Fitting a nanobody to a sigma-70 surface

A surface that mixes oily side chains with charged ones sets a binder two tasks at once: shield the oily parts from water, and leave no charge buried without a partner. Our target, RNA polymerase subunit sigma-70 from Streptomycetaceae, poses this problem across a patch of helices and loops. All structures and binding changes described here come from computation, and none has been checked by experiment.

Target sequence: MHKRDAREFEVFVHTVGTQLLHAADLLTGDRQRAERRVERALAHTCLKWSRLPSRDPVRTAWRALMAGYLDPWRPGPRGHDDELPDAGEPFRTLDRLGRMERAAVVLRLYARLDEYDAAEAMGLPVETVSGAWRRGMAQVLAGGGLVRAAPVGVREATDLAAGAEAYR

Starting nanobody: QWQLVESGGGLVQAGGSLRLSCTASGFSISNFDIGWYRQTAGNEREWVALITSNGDTFYADSVKGRFTISRDNAKNTVYLQMNSLKPEDTAVYYCTAVESGLYGVLVEYWGQGTPVTVSS

Predicted complex (target, then binder):
């Protein structure tokens, strides 16, 4: 990657990296797993960087993140206790949702993507994502209302970019 | 400086109707999901209805078909039309506004509440 491309990629990571990490944290309930998923998504975007002048790198990163999360054929390695500690809200509420419902709620409610951007990120028809969104929100709301997210610990965008470069 | 103010509460006979209003000042509701909650003494708040910034609506099963939530961004106001009221609807009704804040933290704003009493 040329020096200009590397600088542009780092600016891109500064722009969206925190949003991607927050979403991944809400999706996985495990900060370390969330960081790995974001680094993989950014690495995918980095590999495509020179071919993206006519493409939206934000959409590419979201699609890569969600493809990794929604893949039922790749259970994560067993590097943690079989019973995770209770992480509190919002994770207790999100843990009750099905995988598709959780994805739709995280993207639409917390990441504020509209229904079309959320559907593209999930790689699913808009109707399917809208259904998952409505079901997920109905469960969240029935459980006592909207759930405050805990503050996401900040990781430097430079660290995320370096991690993504290592995955290339 | 932000504020949410509920109005339209009062005493009504069972089978009657009320229209609650929630007006925001100090911020625009355009980017917010706006909800109504209700609470009786000694109980936790119960969710009633929500309207998202995109206009999607959600209702608790206990009010579905009787209550309608709507928004008027030009007036910075959300409404709850409550029809076919029952004594069980007696509560203090609270408006809330939710937006995704910095670092993905949801920010909740709450009003002071407007009491609704439904008599037999």

Residues are numbered sequentially along each chain, not by an antibody scheme. Each step mutates the reference, meaning the best design so far, and is ranked against it. A mutation carries forward only when it makes a new reference.

Step 1. Binder Leu106, in the CDR3 loop, grazes target Tyr110, Val147, Arg148 and Ala149. What happens to binding with L106G?

Prediction: It falls sharply, and the binder cannot be placed reliably. Glycine removes the side chain and frees the backbone, which may loosen the loop.

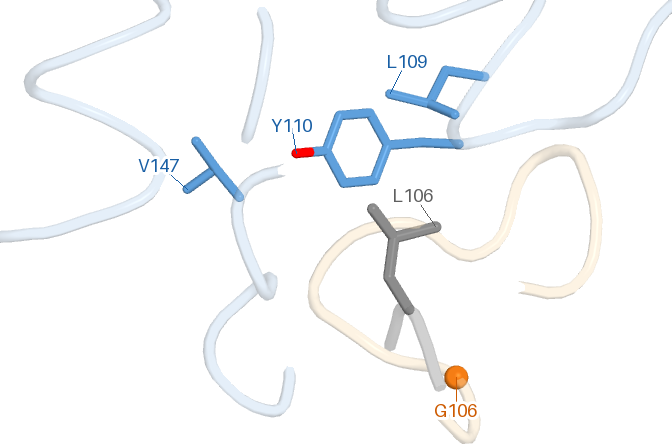
L106G laid onto the reference pose near target Leu109, Tyr110 and Val147, with the old side chain gray, the new orange and target residues blue. Here and below, any dashes link polar atoms that lie close in one sampled model; the discussion ignores those that don't recur across predictions.

Step 2. Binder Glu108, also in CDR3, makes light contact with target Arg148. Does the nanobody bind better with E108W?

Prediction: No, worse. No dependable pose emerges, but replacing an acid with a bulky neutral ring may forfeit attraction to the arginine.

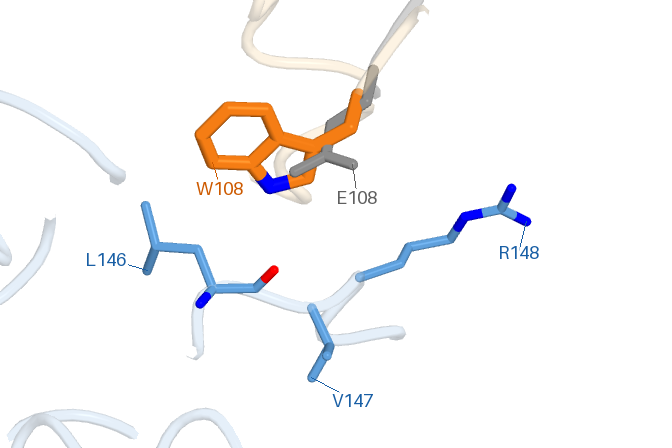
E108W beside target Leu146, Val147 and Arg148.

Step 3. Binder Tyr103, in CDR3, rests against target Thr18 and Val154. If the budget covers only improved binders, does Y103L qualify?

Prediction: It qualifies; binding rises greatly, and this becomes the reference. Leu103 only brushes target Pro151 and Val152, so contacts alone do not explain the gain. A smaller hydrophobic side chain may let the loop settle better.

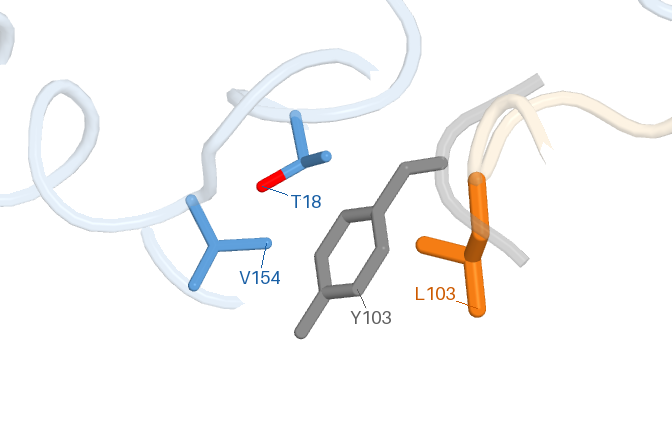
Y103L with target Thr18 and Val154.

Step 4. Binder Leu102 nestles among target Gln19, His22, Tyr110 and Ala111, sharing a backbone-to-backbone hydrogen bond with Tyr110. What does L102T do to binding?

Prediction: It drops steeply, leaving the pose uncertain. Shorter and more polar, threonine probably cannot fill the space that leucine occupies.

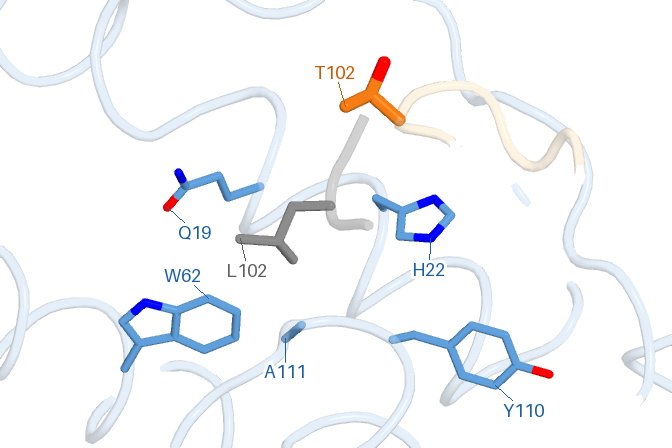
L102T laid onto the reference pose among target Gln19, His22, Trp62, Tyr110 and Ala111.

Step 5. Binder Gly104 skims target Ala149. Is binding stronger with G104K?

Prediction: No, much weaker. The lysine finds no lasting partner, and the binder shifts, bringing its Leu103 against target Gln19. The loop may need glycine's compactness or backbone freedom here.

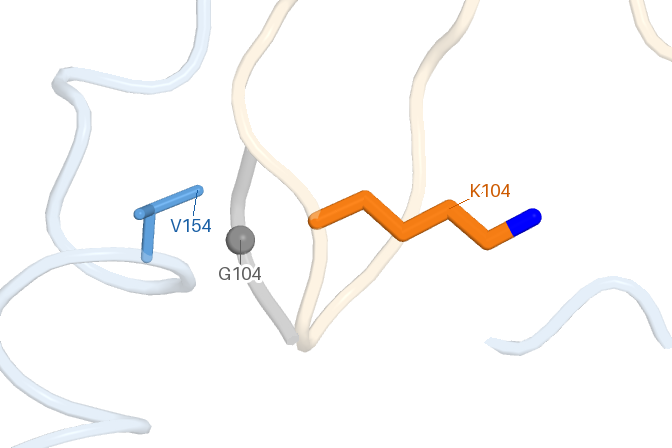
G104K near target Val154, with the old binder laid onto the new pose.

Step 6. Binder Ser100, in CDR3, sits against target Tyr110. Does S100L earn a place in the budget?

Prediction: It doesn't; binding falls a long way. Leu100 meets target Leu109 in a shifted pose. Binder Trp47 gains target Ala138 and Ala142, but binder Asp33 loses its salt bridge to target Arg112, and binder Tyr37 and Leu50 part from target Gly145 and Leu146, respectively. Accommodating the branched side chain seems to cost more than it returns.

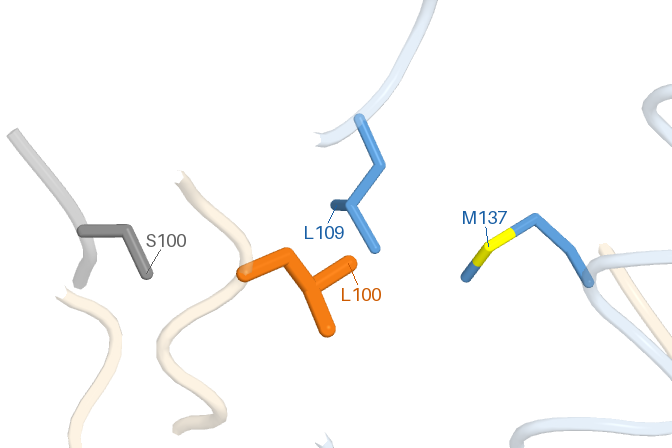
S100L near target Leu109 and Met137, with the old binder laid onto the new pose.

Step 7. Binder Asp33, in CDR1, forms a salt bridge with target Arg112. How does binding respond to D33A?

Prediction: It weakens greatly, with no trustworthy pose. Alanine cannot offset the arginine's positive charge, which suggests that this pairing anchors the binder.

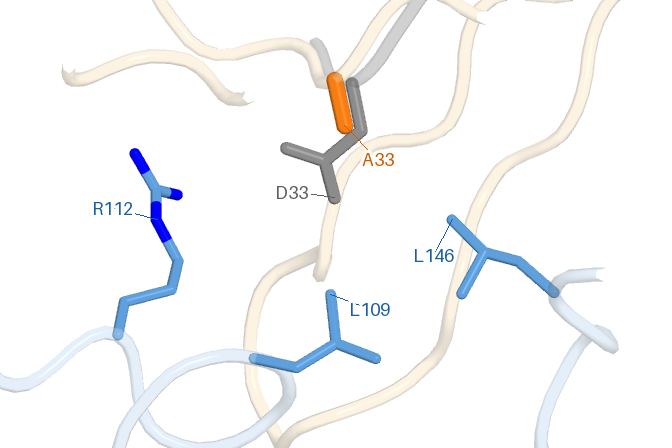
D33A with target Leu109, Arg112 and Leu146.

Step 8. Binder Gly104 lies just within reach of target Ala149. Does the nanobody bind better with G104V?

Prediction: No, far worse, and its placement is unclear. Valine branches close to the backbone and may forbid a bend that glycine allows.

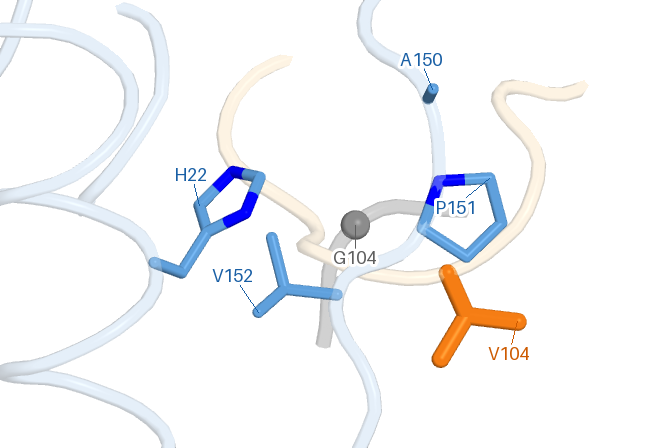
G104V laid onto the reference pose near target His22, Ala150, Pro151 and Val152.

Step 9. In the current reference, binder Leu106 has no persistent target contact. Is L106Y worth paying for?

Prediction: No; binding declines sharply, and no convincing pose appears. Direct contacts do not explain this. Leucine may support the loop's shape in a way that neither glycine nor tyrosine can.

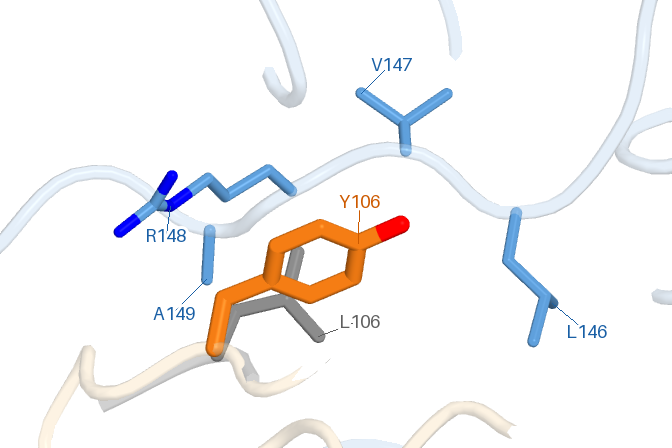
L106Y beside target Leu146, Val147, Arg148 and Ala149.

Step 10. Binder Ser100 leans on target Tyr110. What happens to binding with S100E?

Prediction: It drops heavily, and the pose is unresolved. Glutamate may pay a high price for shedding water beside the target's nonpolar side chains.

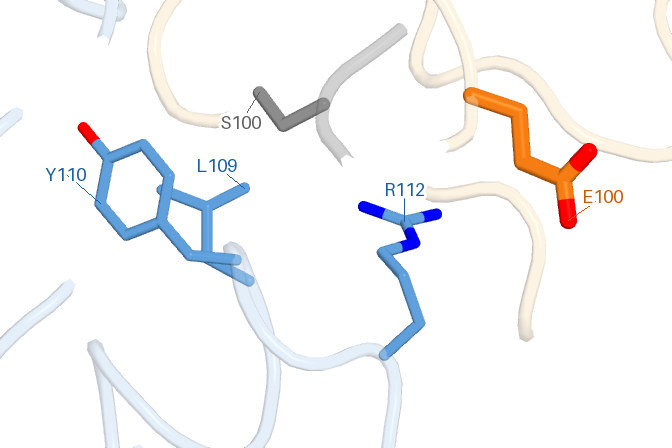
S100E laid onto the reference pose near target Leu109, Tyr110 and Arg112.

Step 11. Binder Gly101 brushes target Tyr110. Does G101D improve binding?

Prediction: No, it makes it much worse. Asp101 holds no stable contact and the binder moves. Its Leu50 leaves target Leu146, its Leu102 leaves target Gln19, and its Ser53 loses a hydrogen bond to target Arg112. A side chain here probably reshapes the loop, with effects across the interface.

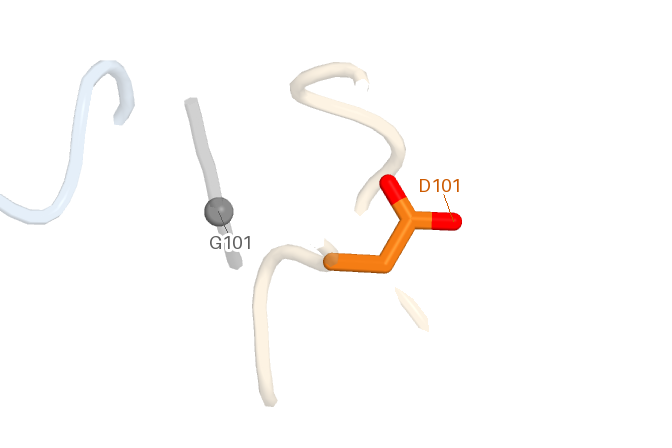
G101D, with the old binder laid onto the new pose and no target residue close enough to draw.

Step 12. Binder Gly101 has only that faint contact with target Tyr110. Does G101V make the cut?

Prediction: It doesn't; binding goes down. Val101 finds no steady partner, and the pose changes. Binder Ser100 gains a hydrogen bond to the target's Tyr110 backbone and contact with its Arg112, while binder Leu106 reaches target Leu109. However, binder Leu102 loses target Gln19, Ala111 and the backbone bond to Tyr110. Both substitutions of this glycine disturb Leu102, a plausible shared cause.

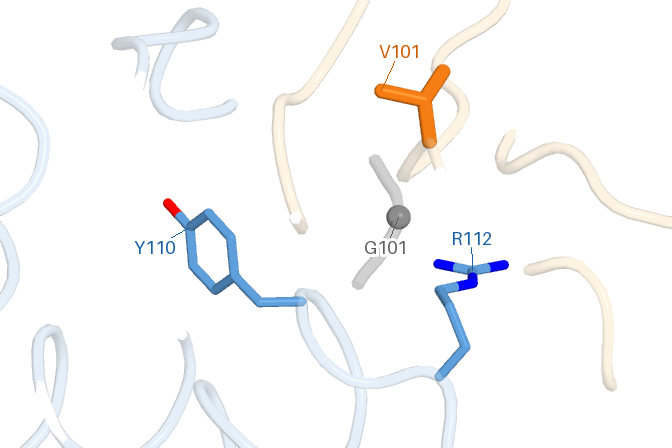
G101V with target Tyr110 and Arg112.

Step 13. Binder Leu106 has no lasting hold on the target in the reference. Where does binding go with L106E?

Prediction: Far down, without a credible pose. Tiny, aromatic and acidic replacements all fare badly, which points to a structural role for this leucine.

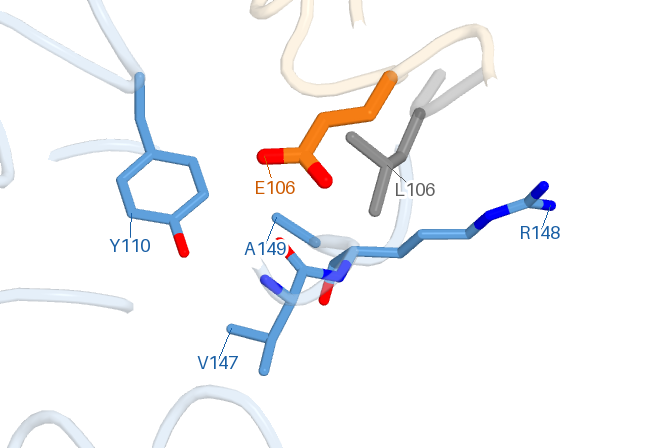
L106E near target Tyr110, Val147, Arg148 and Ala149.

Step 14. Binder Ser100 lies against target Tyr110. Does the nanobody bind better with S100F?

Prediction: No, about the same, so serine stays. Phe100 contacts target Leu109, Tyr110, Leu146 and Val147. Binder Leu103 settles against target Pro151, while binder Tyr37 loses target Gly145. The flat ring apparently fits where leucine and glutamate do not, so size alone is a poor guide, and extra contacts need not bring a gain.

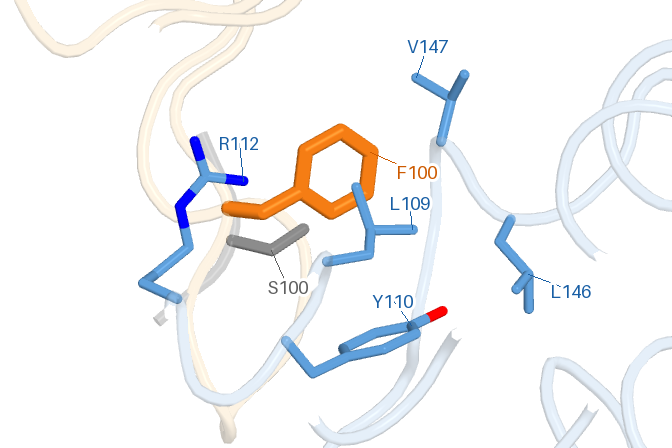
S100F among target Leu109, Tyr110, Arg112, Leu146 and Val147.

Step 15. Binder Gly104 makes glancing contact with target Ala149. On a budget reserved for improvements, does G104T qualify?

Prediction: It doesn't; binding falls steeply, and the pose is in doubt. With charged, nonpolar and polar replacements all costly, the likely issue is losing glycine itself.

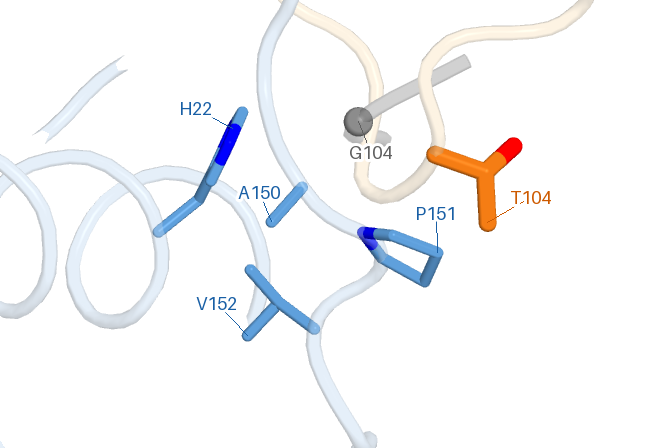
G104T near target His22, Ala150, Pro151 and Val152.

Step 16. Binder Leu103 lightly touches target Pro151 and Val152. What happens to binding with L103S?

Prediction: It weakens greatly. Ser103 just grazes target His22. Leucine may provide hydrophobic cover that serine is too small and polar to supply, while fitting more easily than tyrosine.

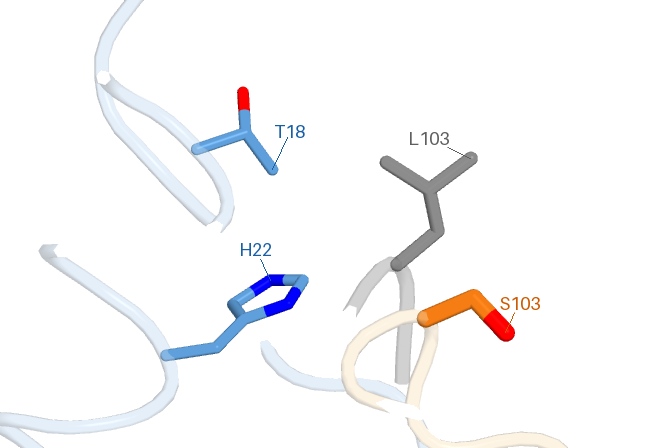
L103S with target Thr18 and His22.

Step 17. Binder Asn54, in CDR2, scarcely reaches target Arg108. Is binding better with N54Q?

Prediction: Yes, better, and this becomes the reference. Gln54 hydrogen-bonds to target Arg108 and rests against target Asp114. The extra methylene probably brings the same amide group within bonding distance.

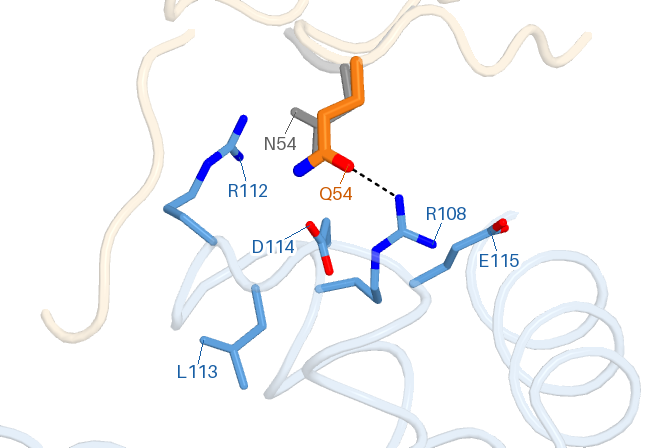
N54Q among target Arg108, Arg112, Leu113, Asp114 and Glu115.

The best design in the series is Y103L/N54Q. It is predicted to bind far better than the start, and its interface is modelled with confidence.

Final sequence: QWQLVESGGGLVQAGGSLRLSCTASGFSISNFDIGWYRQTAGNEREWVALITSQGDTFYADSVKGRFTISRDNAKNTVYLQMNSLKPEDTAVYYCTAVESGLLGVLVEYWGQGTPVTVSS

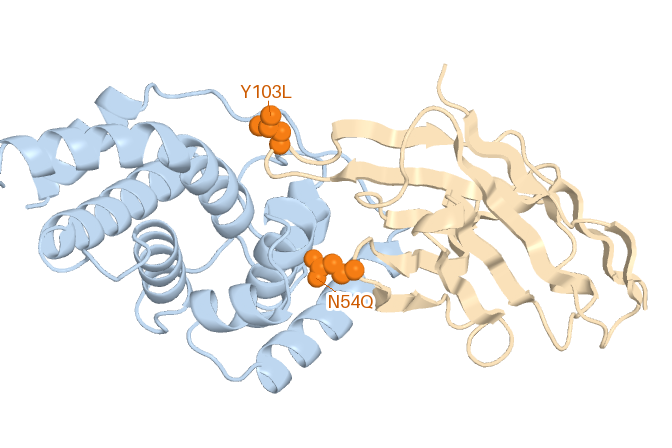
The final complex, with the target pale blue, the binder pale orange and the Y103L/N54Q side chains as orange spheres.

So what does this target want? Around its arginines, the predictions favor acidic and polar partners with enough reach. Binder Asp33 and Ser53 engage target Arg112, while binder Asp56 and Gln54 engage target Arg108. Asp56 also hydrogen-bonds to target Trp133, and the backbone of binder Thr57 to target Arg134.

Over the oily patches, the modelled interface uses hydrophobic side chains. Binder Phe58 covers target Trp133, Arg134, Met137 and Leu141, binder Trp47 and Leu50 join it on Leu141, and binder Val98 meets target Leu146, though no step varies these positions. In CDR3, the predictions favor Leu102, lodged between target His22 and Tyr110, and a mid-sized hydrophobic residue at 103, where leucine rests on His22 in the final model.

They also favor keeping binder Gly101, Gly104, Leu106 and Glu108, even though these hardly touch the target. Binder position 100 accepts serine or phenylalanine, but not leucine or glutamate. The changes to avoid are adding side chains to those glycines, trading the CDR3 leucines for small or polar residues, and removing the acid that faces target Arg112.